User: What surface does this minibinder cover on its target, ATP synthase subunit delta from Bacillota?
Target: MLKGAIAQRYAQALFELAVQENLDGIEAELQELVQCVEQNAEVAHVLYHPHISLSEKKDLMNKIFAGELSVTVRNFLNLLIDRRRQNYLMEIARVFAHLADEARNIVEAKVASAIPLSETQEQRLHQELARMTGKNVRMVKEVRPELIGGVMIQIGDRVMDGTVAFKLQRIRQSLSHA
Starting binder: ERPLSARSILFTIYYAESLLKKIRRGESDRVSEEDLEYAISLLERALRFAKDEKTRRIIRELLKENREALRRKRQ

In silico complex, binder last:
Amino acid sequence: MLKGAIAQRYAQALFELAVQENLDGIEAELQELVQCVEQNAEVAHVLYHPHISLSEKKDLMNKIFAGELSVTVRNFLNLLIDRRRQNYLMEIARVFAHLADEARNIVEAKVASAIPLSETQEQRLHQELARMTGKNVRMVKEVRPELIGGVMIQIGDRVMDGTVAFKLQRIRQSLSHA
Amino acid sequence: ERPLSARSILFTIYYAESLLKKIRRGESDRVSEEDLEYAISLLERALRFAKDEKTRRIIRELLKENREALRRKRQ
């Protein structure tokens, strides 16, 4: 909770600059930065190392992104390092993406199914979710065989669980309490 | 093992160079044996995945220099 409040503050500040300058570009740069840290353990090791100076951390990060980051994102990264808040980078990026989606009237729907959805099933689900929300829907699909059948859909904090696994688990829980 | 990205190879080069810069500036006490051993391991991996000859030459030169620095620290 406290970590979320800090990330929210930084994400909001960057978002306000981004909408005045280049929202899509700044979001893309922020995502590239996150991917770099996530996909390269050596970068994360140095970035979080307690005995490497703040100036060296900034120098190394700026060098590997030379010419690829706008002044806005570069200054933001330098600020995070100066405040020792770079461990919030991933949460900051998640909050930023949410703010950007709101500005674009987009909602994300996480869709889990036991087997991959057919193209026809995807189109039908997309249309229904767009109708239900009145918004532009971005479906993020995942195959989870343990669900047995049906689909689980999450939009924000709402979960719609029509899976066979969920229904069986509810029956089991009812018998355990009897 | 996963192939290294170009950015990972570049990071490895800059990190290894930063250790040598500290030593050349007389700040060798800020570079531990563990730092040099880590840089050497990263450079060895980078050499396995780097494809262009210019990059490979840079990595080999850094390996030589970091190994020499490590030997001097162990004396």
């Amino acid at each position: 909770m406290l970590k979320g409040a800090i990330a929210q503050r930084y994400a909001q500040a960057l978002f306000e600059l981004a909408v005045q300058e280049n929202l899509d570009g700044i979001e893309a740069e922020l995502q590239e930065l996150v991917q770099c840290v996530e996909q390269n353990a050596e970068v994360a090791h140095v970035l979080y190392h307690p005995h490497i100076s703040l100036s060296e951390k900034k120098d190394l990060m700026n060098k590997i992104f030379a010419g690829e980051l706008s002044v806005t994102v570069r200054n933001f990264l330098n600020l995070l390092i100066d405040r020792r808040r770079q461990n919030y980078l991933m949460e900051i990026a998640r909050v930023f993406a949410h703010l950007a989606d709101e500005a674009r009237n987009i909602v994300e729907a996480k869709v889990a199914s036991a087997i991959p959805l057919s193209e026809t099933q995807e189109q039908r689900l997309h249309q229904e979710l767009a109708r239900m929300t009145g918004k532009n829907v971005r479906m993020v699909k995942e195959v989870r065989p343990e669900l047995i059948g049906g689909v689980m859909i999450q939009i924000g904090d709402r979960v719609m669980d029509g899976t066979v696994a969920f229904k069986l688990q509810r029956i089991r829980q009812s018998l355990s309490h009897a | 093992e996963r192939p290294l990205s170009a950015r990972s190879i570049l990071f490895t080069i800059y990190y290894a160079e930063s250790l040598l810069k500290k030593i050349r500036r007389g700040e060798s006490d800020r570079v531990s044996e563990e730092d040099l051993e880590y840089a050497i391991s990263l450079l060895e991996r980078a050499l396995r995945f780097a494809k262009d000859e210019k990059t490979r030459r840079i990595i080999r030169e850094l390996l030589k220099e970091n190994r020499e620095a490590l030997r001097r620290k162990r004396q």

Reply: It covers a mostly helical patch, where the target's hydrophobic V43, V46, L60, I64 and F65 lie among acidic residues such as E32, E42, E56 and E68. The 75-residue binder meets it mainly through helix 1, with help from helix 2. All structures and outcomes here, whether gains, losses or ties, are computational predictions, not measurements.

User: What does T55I/R57E do to the binder?

Reply: It scores about level with the start, which is retained. Both positions are in binder helix 3, and neither has a stable target contact before or after mutation.

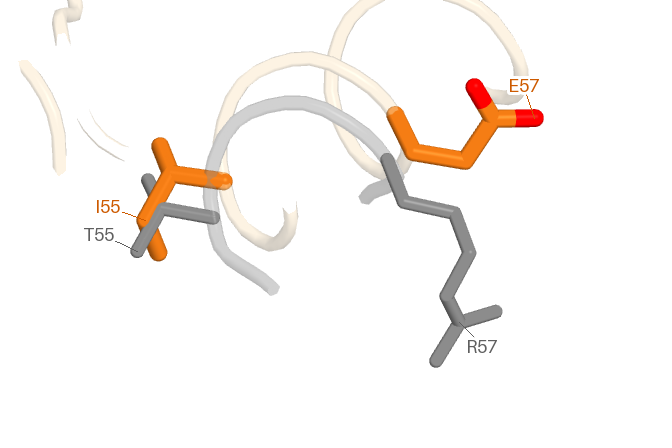
T55I/R57E, with old side chains in gray and new in orange; target residues, blue in close-ups, are too distant to appear. Here and below, any dashes link polar atoms that lie close in one sampled model; a bond that most other predictions lack is treated as absent in the text.

User: And Y38I?

Reply: It is a poorer predicted binder and is set aside. Y38, in binder helix 2, rests against target H45, and with isoleucine the binder cannot be placed reliably. The aromatic ring may offer packing that this design needs.

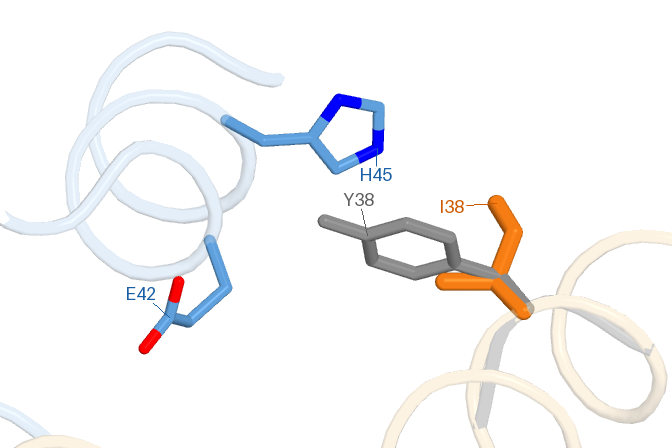
Y38I overlaid on the earlier pose, beside target E42 and H45.

User: What about Y14V/Y38I?

Reply: The pair scores below the start. Besides the ring against target H45, it removes the helix 1 tyrosine lying against target K63. No dependable pose emerges, so the starting design stays.

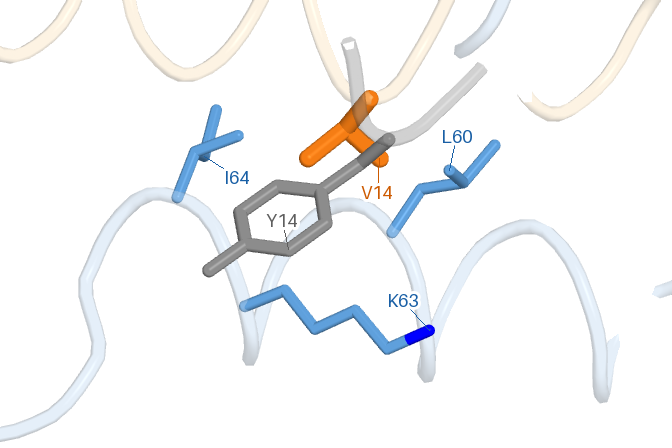
Y14V beside target L60, K63 and I64.

User: How does S18L/Y38I fare?

Reply: It is expected to be a stronger binder and becomes the best design so far. In binder helix 1, S18 hydrogen-bonds to target E56, whereas leucine packs against both I52 and E56. Binder I38 keeps the contact with target H45. Elsewhere, binder Y14 reaches target L60, binder K22 bonds to the backbone of target H51, and binder R25 forms a salt bridge with target E56, though binder R7 leaves target C36. Since Y38I alone is unfavorable, the gain points to S18L, probably through burial of hydrophobic surface.

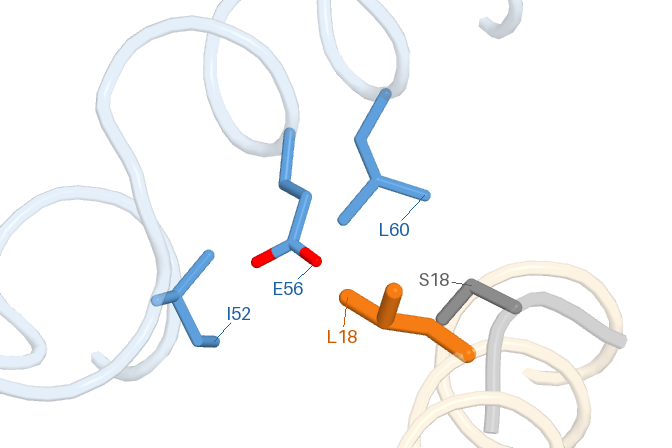
S18L with target I52, E56 and L60.

User: With those mutations carried forward, what does L18E do?

Reply: It is computed to be strongly unfavorable, with no convincing placement of the binder. Glutamate would replace the leucine's packing with a negative charge beside the target's nonpolar I52 and acidic E56, a likely mismatch with both. Leucine stays.

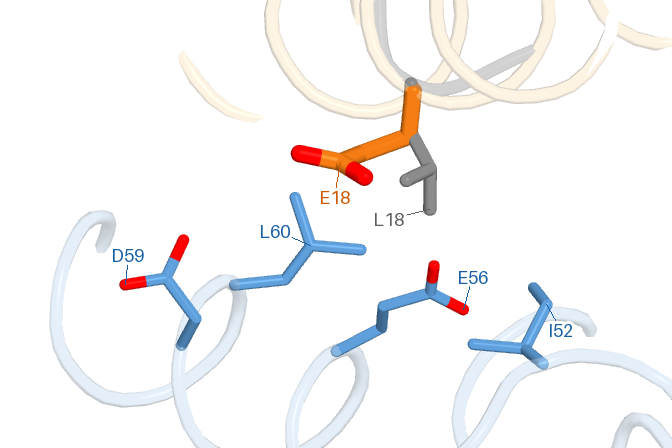
L18E overlaid on the earlier pose, near target I52, E56, D59 and L60.

User: What happens with F11L?

Reply: This design is a poorer predicted binder, so phenylalanine remains. From binder helix 1, F11 lies against target E42, V43, V46 and I64. Leucine keeps most of these, exchanging E42 for M61, but binder L18 loses its packing with target I52, and binder D35 with target H49. The larger ring may seat the whole binder better.

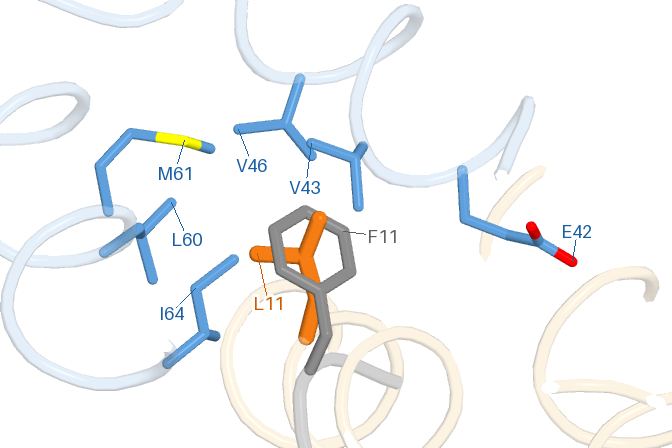
F11L among target E42, V43, V46, L60, M61 and I64.

User: And R7E/R30K?

Reply: It scores far below the best design so far and has no reliable pose. R7, in binder helix 1, forms salt bridges with target E32 and E68, hydrogen-bonds to the backbone of I64, and packs against I64 and F65. Binder loop residue R30 only grazes target H51. Charge reversal at position 7 is the likelier cause, though this pair alone cannot establish that.

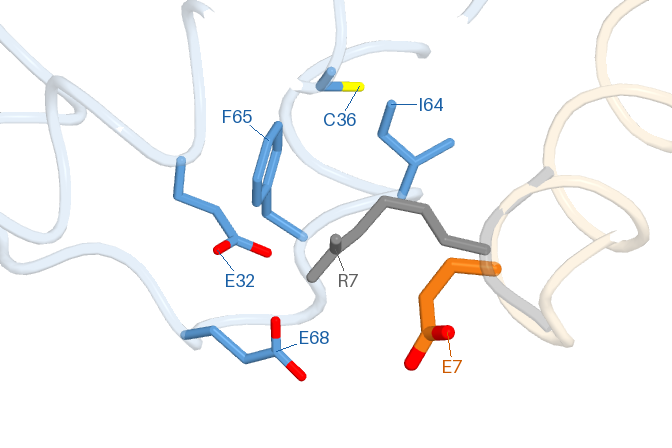
R7E overlaid on the earlier pose, with target E32, I64, F65 and E68.

User: What does R30K do by itself?

Reply: The predicted binding is essentially unchanged, and the mutation is not kept. Lysine settles against target H51, which arginine only brushes. Its harmlessness here implicates R7E in the previous loss.

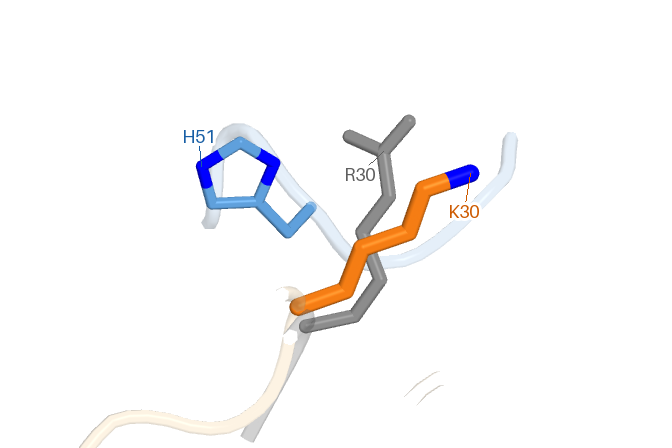
R30K next to target H51.

User: How about L4P?

Reply: It is computed to be favorable and is carried forward. Neither residue at this binder loop position holds a target contact, and binder S8 loses its hydrogen bond to target N40, so the contacts do not explain the gain. Proline might stiffen the approach to helix 1.

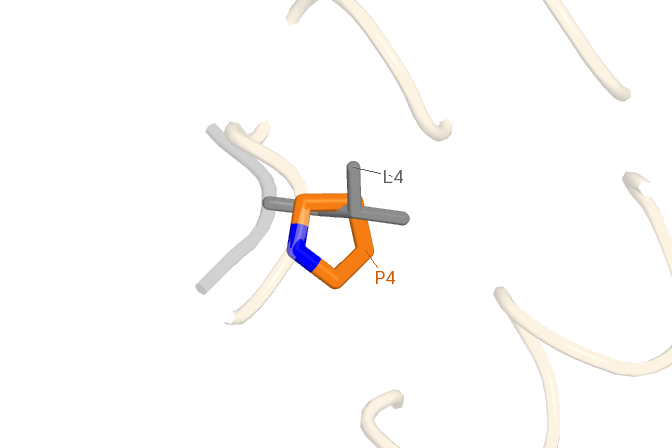
L4P, with no target residue near enough to show.

User: What comes of D29W?

Reply: The design is expected to be a weaker binder, so aspartate stays. This binder loop position makes no lasting contact with the target in either form, leaving the loss unexplained.

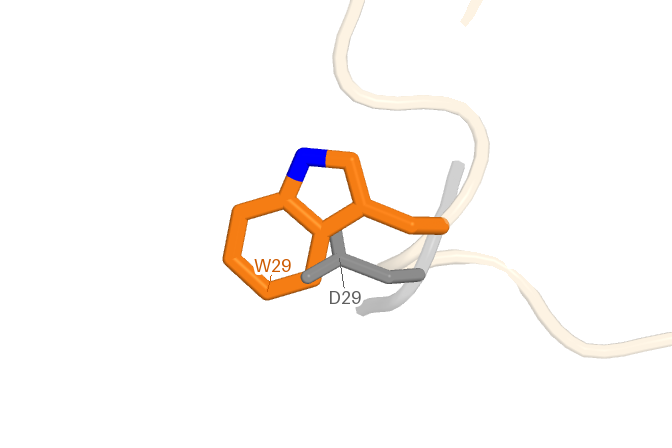
D29W, with no target residue within drawing range.

User: And L20V/R30T?

Reply: It scores above the best design so far and takes its place. Position 20, in binder helix 1, has no stable target contact either way. In the loop, binder R30 by now rests against target H51, while threonine only skims H49 and H51. These contacts offer no clear reason for the gain, and neither mutation can be credited alone.

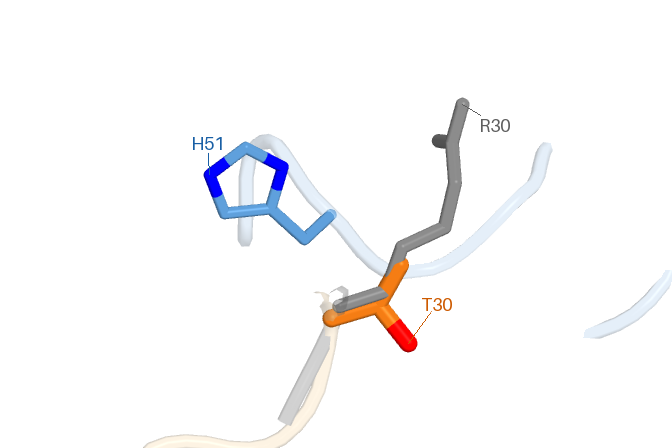
R30T next to target H51.

User: From there, what does L18V/D35A do?

Reply: It gives a much poorer predicted binder that cannot be confidently positioned. Valine shortens the side chain reaching target I52 and E56. Alanine removes the carboxylate of D35, in binder helix 2, which hydrogen-bonds to and packs against target H49. Either loss could matter, and neither mutation is kept.

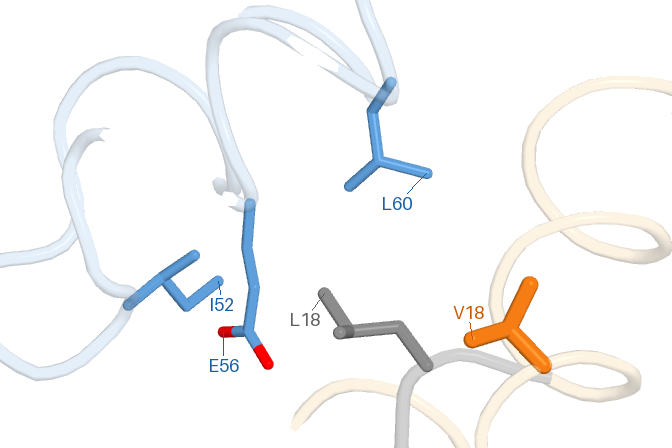
L18V with target I52, E56 and L60.

User: What about T30K?

Reply: The result is roughly a tie, so threonine stays. Lysine makes fuller contact with target H51, and binder K21 no longer sits close to the like-charged target K63, yet there is no net benefit. Position 30 appears tolerant.

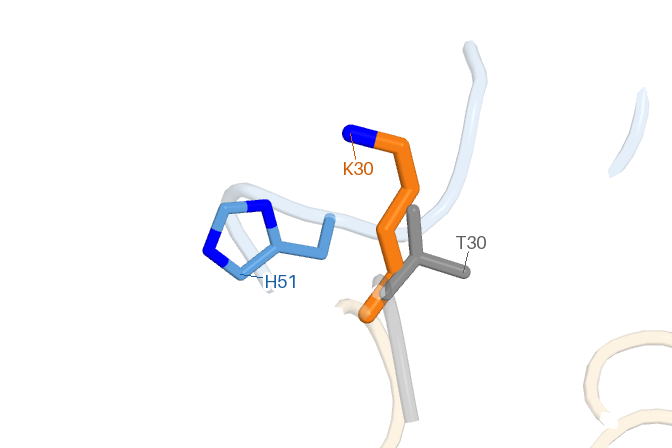
T30K beside target H51.

User: How does R7H/K22M compare?

Reply: It is computed to be highly unfavorable, and its pose is uncertain. Histidine is shorter than arginine and mostly neutral, so it is unlikely to bridge target E32 and E68. Methionine cannot reproduce the salt bridge from K22, in binder helix 1, to target E56, or its hydrogen bond to the H51 backbone. The two effects cannot be separated here.

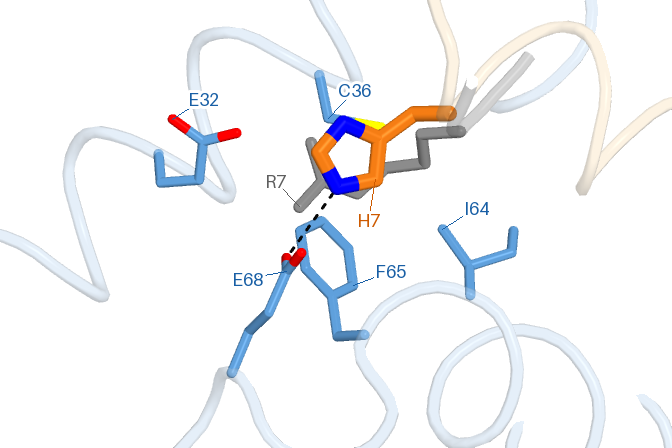
R7H with target E32, I64, F65 and E68.

User: And R7E/D35K?

Reply: This design is expected to be a far weaker binder, with no trustworthy pose. Glutamate at position 7 would face the target's acidic E32 and E68, while lysine replaces the aspartate bonded to target H49. The result fits the earlier R7E design, so it says little about D35K itself.

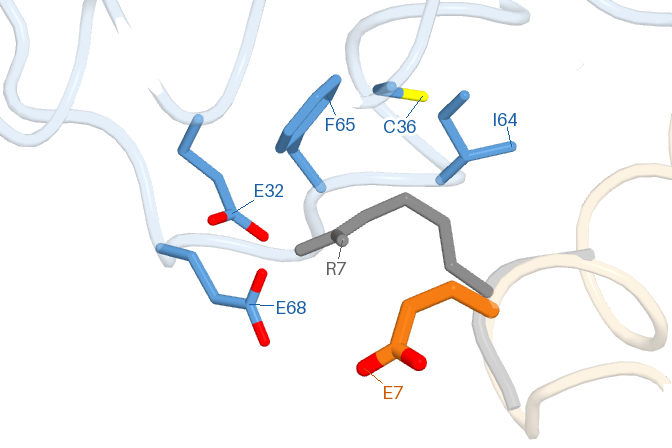
R7E laid onto the earlier pose, near target E32, C36, I64, F65 and E68.

User: What is the effect of Y15W/L42K?

Reply: It scores far below the best design so far. In binder helix 1, tryptophan keeps the packing against target V46 and adds I52, but gives up tyrosine's hydrogen bond to target H45. In helix 2, lysine turns packing against target E42 into a salt bridge. Binder L18 gains target L60, but binder K22 loses its bond to target H51, and binder I38 leaves target H45. The new contacts apparently fail to repay those lost, though either mutation could be responsible.

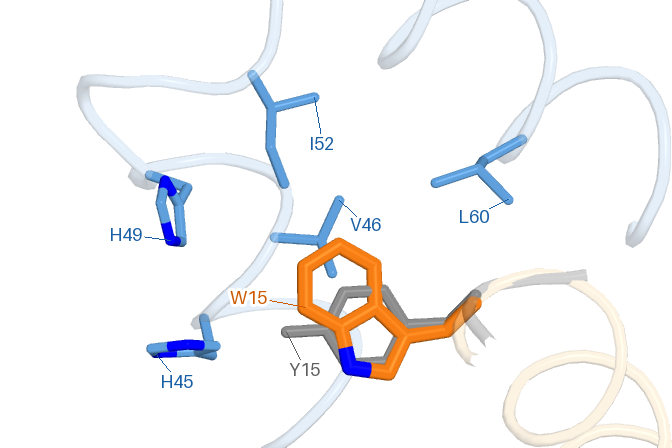
Y15W among target H45, V46, H49, I52 and L60.

User: How about L18A/D35N?

Reply: It is a far poorer predicted binder, without a well-defined placement. Alanine is probably too short to cover target I52 and E56. Asparagine could still hydrogen-bond to target H49 but lacks aspartate's charge. Again positions 18 and 35 change together, so their shares are unknown.

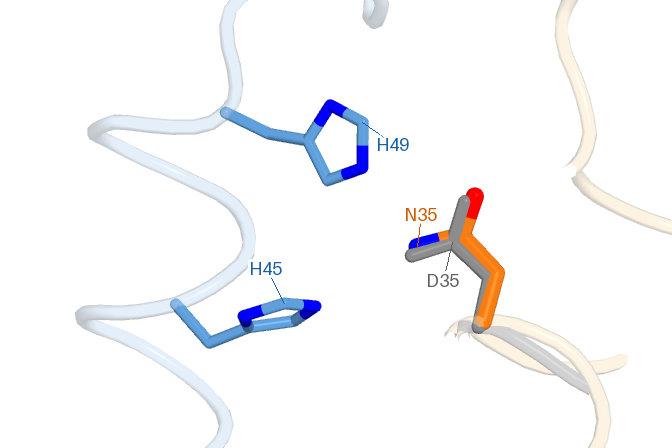
D35N overlaid on the earlier pose, by target H45 and H49.

User: And K22L/E27D?

Reply: The pair is computed to be very unfavorable. Leucine hardly reaches target E56, losing lysine's salt bridge there and its bond to the target's H51 backbone. In the binder loop, aspartate withdraws the negative charge that E27 holds near target E56, and binder K21 is no longer close to target K63. Easing those repulsions ought to help, which suggests, without isolating it, that losing K22 does the damage.

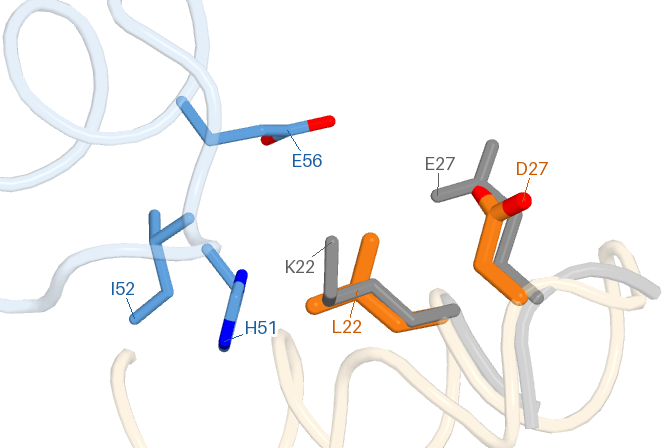
K22L/E27D with target H51, I52 and E56.

User: Which design is best overall?

Reply: The one carrying L4P/S18L/L20V/R30T/Y38I. It scores far above the start, and its interface is predicted with confidence.
Its sequence: ERPPSARSILFTIYYAELLVKKIRRGESDTVSEEDLEIAISLLERALRFAKDEKTRRIIRELLKENREALRRKRQ

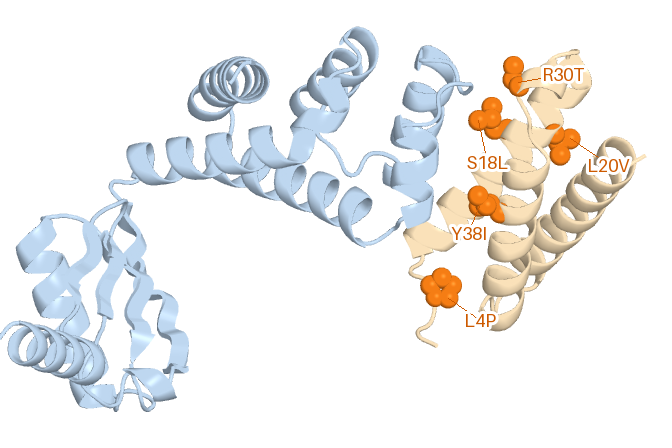
The final complex, with the target pale blue, the binder pale orange and side chains that differ from the start as orange spheres.

User: So what does this target want from a binder?

Reply: The predictions favor a helix with a hydrophobic middle and positive charges toward both ends. In the middle, binder F11 covers target V43, V46, L60 and I64 and does better than leucine, while binder L18 suits target I52 and E56. Binder Y14 rests on target K63, and binder Y15 packs against target V46 while bonding to H45. At one end, binder R7 pairs with target E32 and E68; at the other, binder K22 and R25 pair with target E56.

From helix 2, binder D35, I38 and L42 meet target H49, H45 and E42 respectively. The case for keeping binder Y14, Y15, K22, D35 and L42 rests only on paired mutations. Away from the interface, the predictions prefer proline to leucine at position 4 and disfavor tryptophan at 29.

They argue against acidic residues at binder positions 7 and 18, smaller side chains in the hydrophobic middle, and giving up the polar contacts around it. An added contact, even a salt bridge, does not by itself make a better predicted binder.